Biochemist: The target is an antibiotic biosynthesis monooxygenase from Actinomycetes: MSSGPTAHASVLRHKAVPGRRDQLIEAWRRNMPEAVTDNDGHVAYVLCASFADPDELLIFQHYRSAADAQRFLGNPAYLKYLEESRDLLAGPPEVEPVEPLWSKGPVQDTVGPLNP

The starting design is a 68-residue minibinder: GLSKAEKLERIDKGLAEAKRALAENRAAHAEAVRNGEKVDDVKVYVRGRSLKWTIADLKQQKRYVEAQ

Structural biologist: Nothing here is measured at the bench; the structures and all effects on binding are computed predictions.

Biochemist: The first round is W53->L. This binder tryptophan rests against the target's H8, A9, S10, Y63 and A69. What happens?

Structural biologist: Predicted affinity decreases, and the binder has no reliable placement. Leucine may fit this patch less well than the broad ring. The start remains the working design.

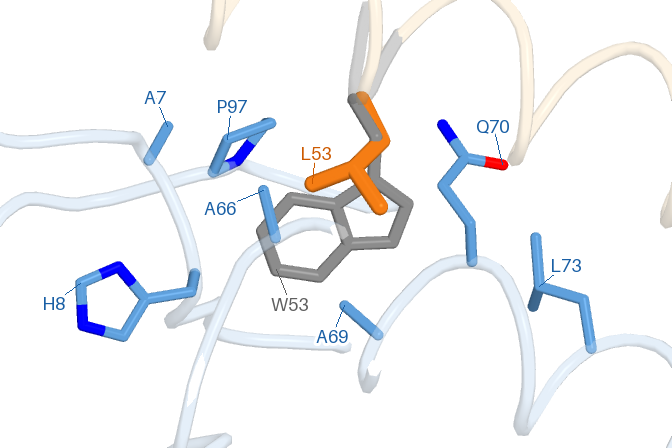
W53->L on the earlier pose near target H8, A69 and L73, with the old side chain gray, the new one orange and target residues blue. Each close-up shows one of several predicted models, with close polar atoms joined by dashes; some don't hold up in repeat predictions, and the text doesn't count them.

Biochemist: What about S50->E + D57->W? S50 hydrogen-bonds to target Q70, while D57 only grazes target T6, A7 and A66.

Structural biologist: The pair decreases predicted affinity and leaves the pose uncertain. Glutamate might disturb the Q70 bonds, or tryptophan might crowd its neighbours.

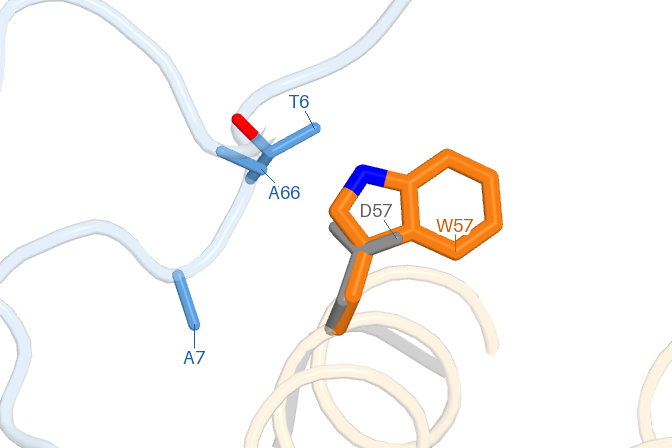
D57->W, overlaid on the earlier pose beside target T6, A7 and A66.

Biochemist: And D57->I alone, at that same light contact?

Structural biologist: Predicted affinity decreases, with no dependable pose. The aspartate seems to matter more than its sparse contacts explain.

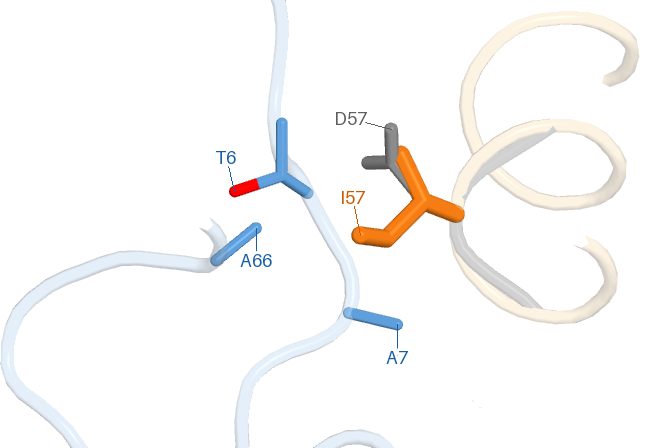
D57->I on the earlier pose, with target T6, A7 and A66.

Biochemist: K7->T + D57->N swaps that aspartate for its amide and replaces a first-helix lysine with no lasting target contact.

Structural biologist: Again predicted affinity decreases, and the placement is unclear. Asparagine keeps roughly the shape, so the charge may count, though K7->T could also be responsible.

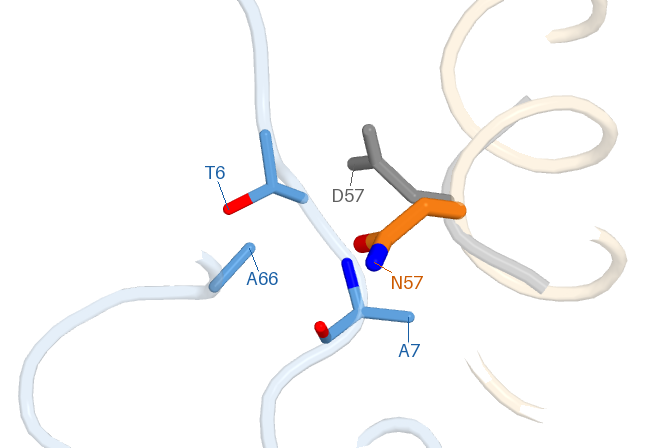
D57->N near target T6, A7 and A66, using the earlier pose.

Biochemist: How does R49->P + A56->L fare? R49 lies against target L73 and V95 and hydrogen-bonds to Y78; A56 touches target P97.

Structural biologist: It decreases predicted affinity, and no convincing complex emerges. Proline lacks the backbone hydrogen a helix needs, so it may distort the binder's second helix, which carries the interface. The leucine's share is unknown.

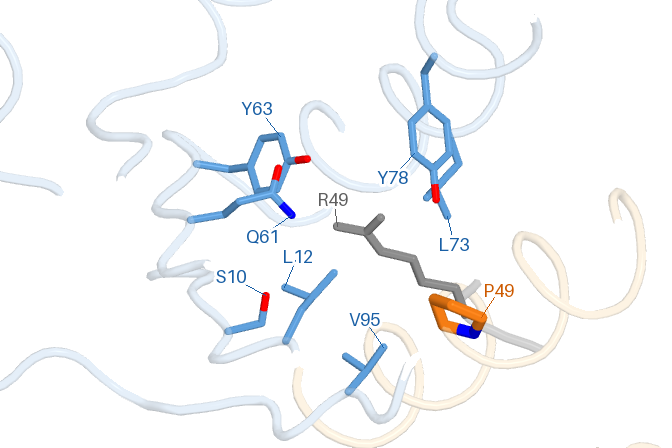
R49->P among target L73, Y78 and V95.

Biochemist: Next is W53->F + T54->N. The tryptophan covers the patch around target H8 and A69, and T54 hydrogen-bonds to target Q70.

Structural biologist: Predicted affinity increases, and this becomes the working design. F53 sits against target H8, A69, Q70 and L73, N54 keeps the Q70 bond, and binder Y45 gains contact with target L82. The smaller ring may let the helix settle better, but neither change is tested alone.

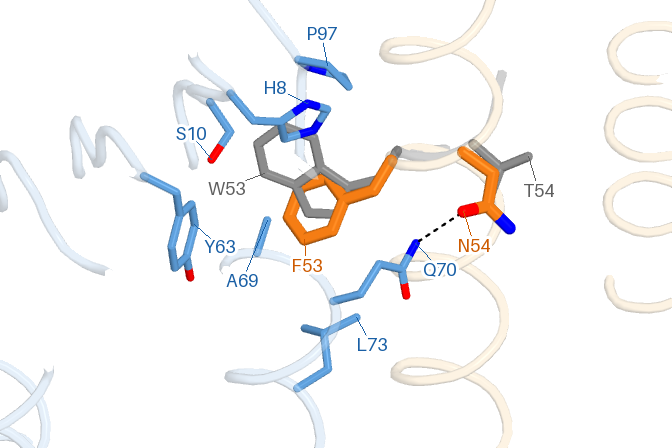
W53->F + T54->N with target H8, A69, Q70 and L73.

Biochemist: What does V42->P do? That valine, early in the second helix, leans on target L82 and E83.

Structural biologist: Predicted affinity decreases sharply, without a trustworthy pose. Proline probably compromises both the valine's packing and the local backbone.

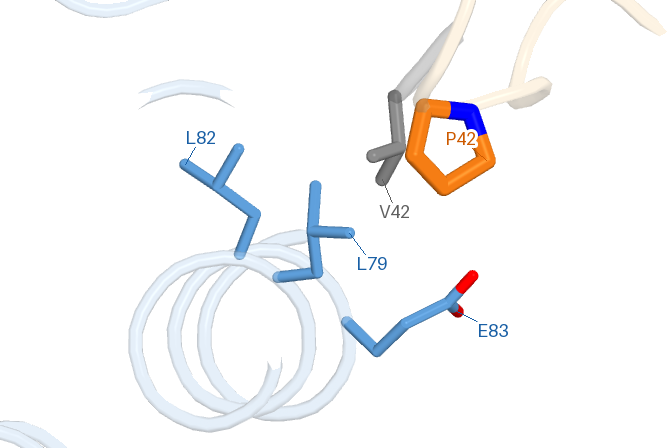
V42->P on the earlier pose beside target L79, L82 and E83.

Biochemist: And R49->P + K52->E? Here R49 touches target L73 and bonds to Y78, while K52 lies against target V95 and hydrogen-bonds to its backbone.

Structural biologist: There is a large decrease in predicted affinity, and the binder cannot be placed reliably. A mid-helix proline is again suspect, but glutamate also cannot donate lysine's hydrogen bond.

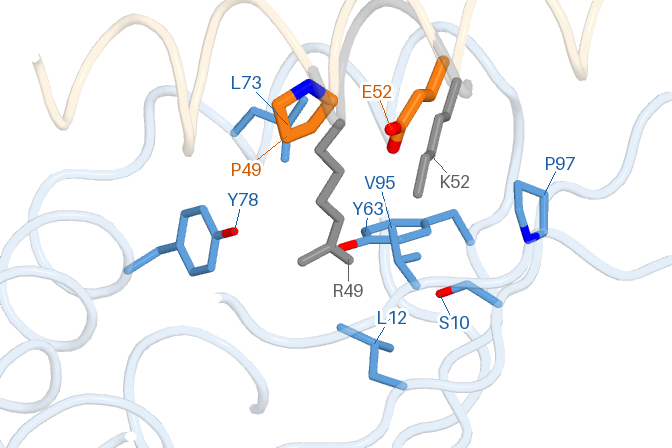
R49->P + K52->E overlaid on the earlier pose, near target L73, Y78 and V95.

Biochemist: Take D57->N + Y64->F. In the working design, D57 contacts target A66 and Y64 contacts target P5.

Structural biologist: Predicted affinity decreases steeply, leaving no clear pose. Little is removed beyond a charge and a hydroxyl. The earlier losses point toward D57, without clearing Y64->F.

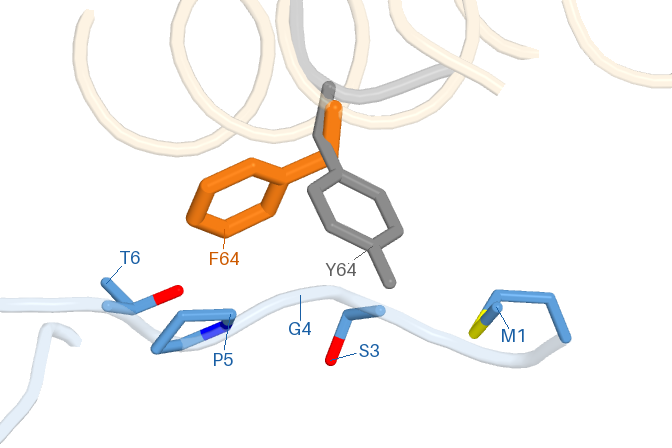
Y64->F on the earlier pose near target S3, G4 and P5.

Biochemist: What of D57->A + R63->K? D57 meets target A66, and binder R63 forms a salt bridge with target E99.

Structural biologist: Together they greatly decrease predicted affinity, and the complex is unresolved. Lysine keeps the positive charge but has less reach, so either a poorer bridge or the missing aspartate could be the cause.

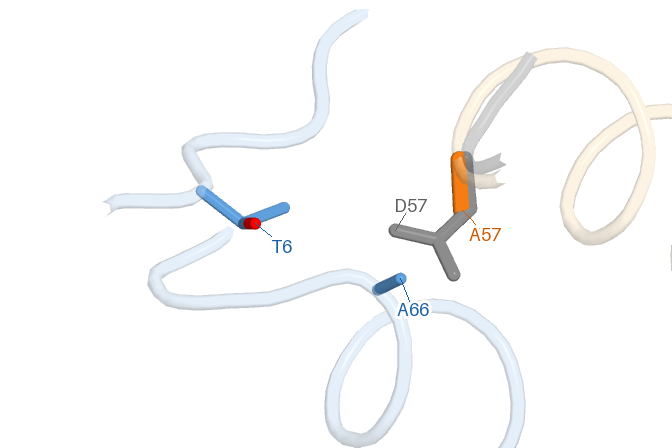
D57->A beside target T6 and A66, using the earlier pose.

Biochemist: F53->H + D57->H replaces the ring against target H8, A69, Q70 and L73, along with the aspartate against target A66.

Structural biologist: Predicted affinity decreases markedly, with no settled placement. Histidine is aromatic but more polar than phenylalanine, which may suit this largely nonpolar patch poorly. Losing D57 confounds that reading.

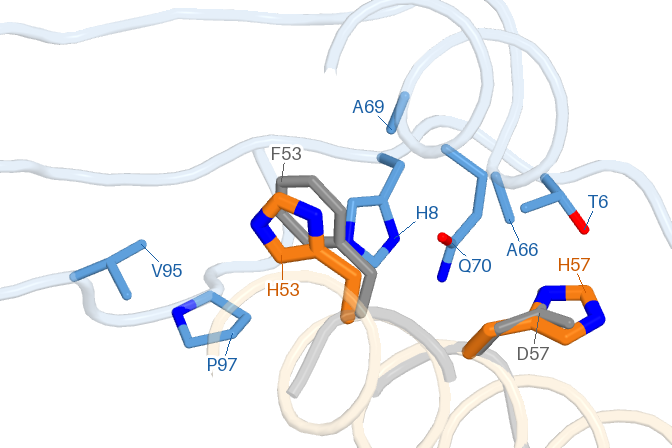
F53->H + D57->H on the earlier pose, with target H8, A66, A69 and Q70.

Biochemist: And F53->N by itself, where the ring has those same four partners?

Structural biologist: That alone brings a large decrease in predicted affinity and an uncertain pose. A small polar amide probably cannot replace the hydrophobic contact with target A69 and L73.

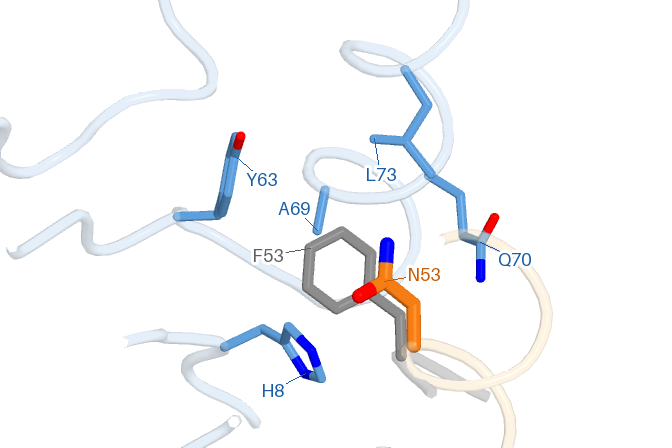
F53->N overlaid on the earlier pose near target H8, A69 and L73.

Biochemist: How about F53->L + Q60->L? F53 occupies that patch, and Q60 touches target T6.

Structural biologist: Predicted affinity decreases heavily, and no pose is dependable. Leucine at 53 also lost in the first round, suggesting that hydrophobicity is not enough, although removing the glutamine may contribute.

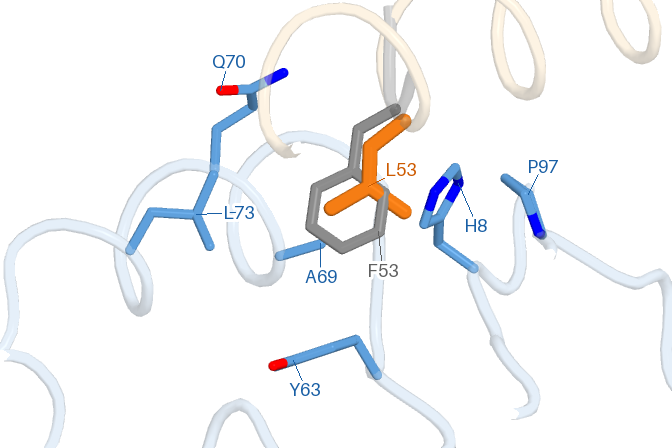
F53->L on the earlier pose among target H8, A69, Q70 and L73.

Biochemist: Next comes R49->V, replacing the arginine that touches target L73 and hydrogen-bonds to Y78.

Structural biologist: Predicted affinity increases greatly, and the working design takes this change. V49 nestles against target L73 and V95. Binder V46 gains contact with L73 and binder Q60 with target E99, while binder K52 stops resting on V95. A compact nonpolar side chain apparently suits this hydrophobic surface better than a long charged one, even without the Y78 bond.

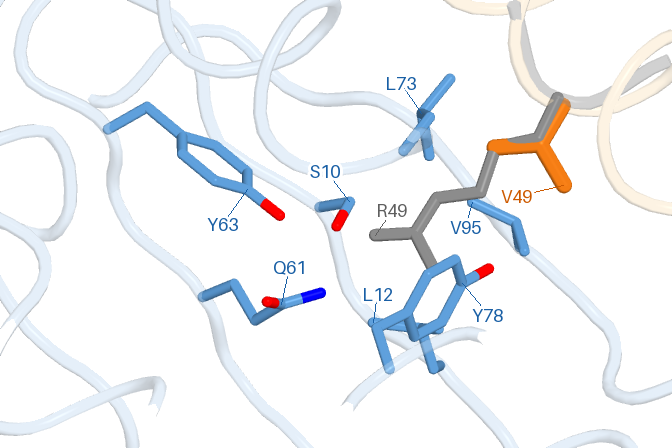
R49->V with target L12, L73, Y78 and V95.

Biochemist: What happens with F53->H + D57->L? F53 now contacts target H8, A69, L73 and P97, and D57 still meets target A66.

Structural biologist: A steep decrease in predicted affinity follows, and the binder sits differently. H53 touches target L73 and V95 and hydrogen-bonds to Y78, while L57 lies on target P97. These new contacts apparently fail to make up for the arrangement that is lost.

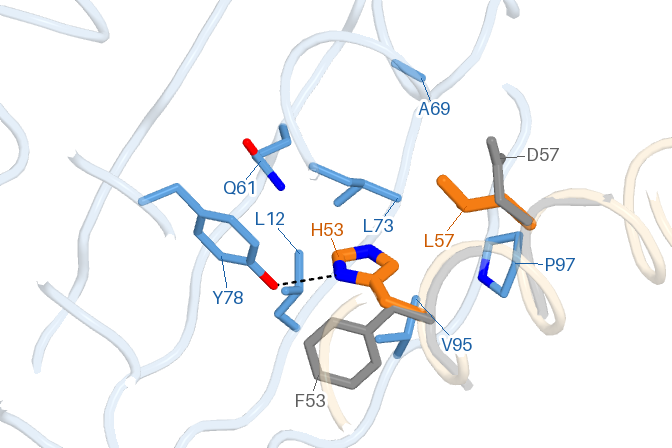
F53->H + D57->L, with the old binder laid onto the new pose near target L73, Y78, V95 and P97.

Biochemist: And V42->R, at the valine against target L82 and E83?

Structural biologist: Predicted affinity decreases sharply, with no credible placement. Arginine could in principle pair with E83, but it is long, and target R86 is nearby. Taken with the proline result, this suggests a need for compact packing on an undisturbed helix.

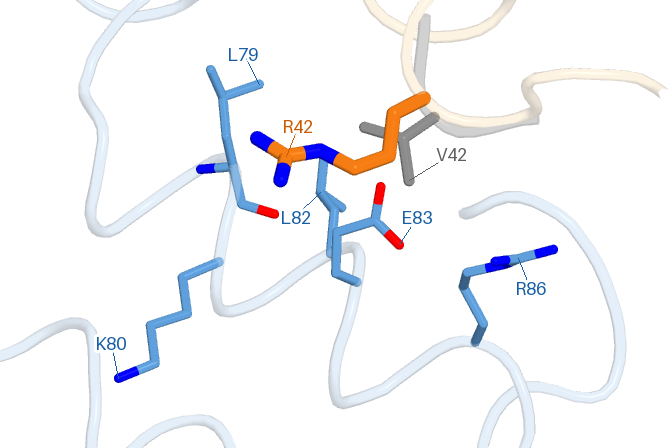
V42->R on the earlier pose beside target L82, E83 and R86.

Biochemist: What about D41->E + F53->I? D41 just brushes target R86, and F53 lies against target H8, A69, L73 and P97.

Structural biologist: The pair increases predicted affinity, and both changes are kept. E41 now rests against R86, and I53 contacts target H8, A66, A69, Q70 and L73. The longer acid may reach the arginine more easily, and isoleucine, branching nearer the backbone, may fit where leucine does not. Either change could carry the gain.

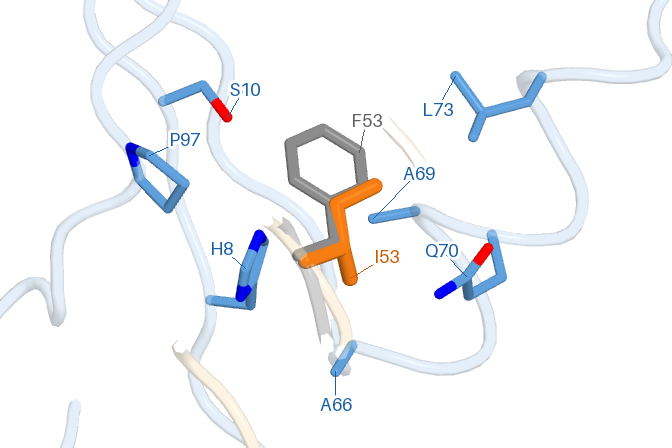
F53->I among target H8, A66, A69, Q70 and L73.

Biochemist: Which design ranks best overall?

Structural biologist: That one, carrying D41->E + R49->V + W53->I + T54->N relative to the start. Its predicted affinity is far higher, and its interface is modelled with confidence: GLSKAEKLERIDKGLAEAKRALAENRAAHAEAVRNGEKVDEVKVYVRGVSLKINIADLKQQKRYVEAQ

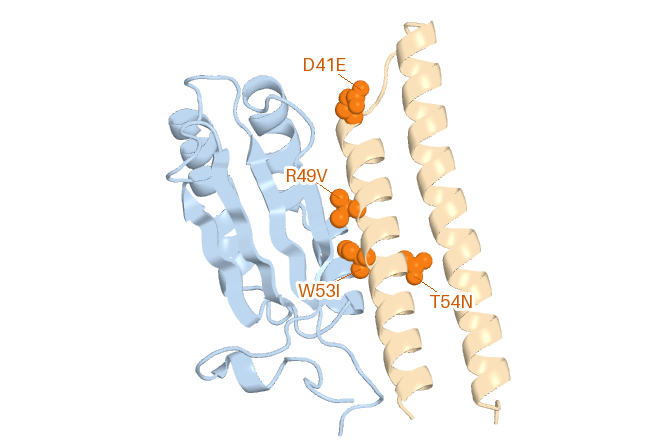
The whole final complex, with the target pale blue, the binder pale orange and side chains that differ from the start as orange spheres.

Biochemist: So what does this target want from a binder?

Structural biologist: The predictions favor one intact helix with a nonpolar centre, where binder V46, V49 and I53 gather around target L73. Valine in place of arginine at 49 is the clearest single gain. Position 53 seems to need both hydrophobicity and a suitable shape: phenylalanine and isoleucine appear in improved designs, while leucine, histidine and asparagine appear only in poorer ones.

Toward one end, the favored design sets a compact V42 against target L82 and E83, an acidic E41 against target R86, and an aromatic Y45 against target L82, P92 and P93. Toward the other, binder A56 meets target P97 and binder Y64 meets target P5. Polar contacts complete the face: binder S50 hydrogen-bonds to target Q70, binder Q60 bonds to target E99 and the backbone of A7, and binder R63 forms a salt bridge with E99. Apart from V42, these positions are never changed alone, so their individual worth is less certain.

Biochemist: And what should a designer avoid?

Structural biologist: The predictions disfavor proline in the binding helix, arginine at 42 or 49, and polar side chains at 53. They also favor keeping aspartate at 57: its contact with the target is modest, yet every variant that replaces it has lower predicted affinity.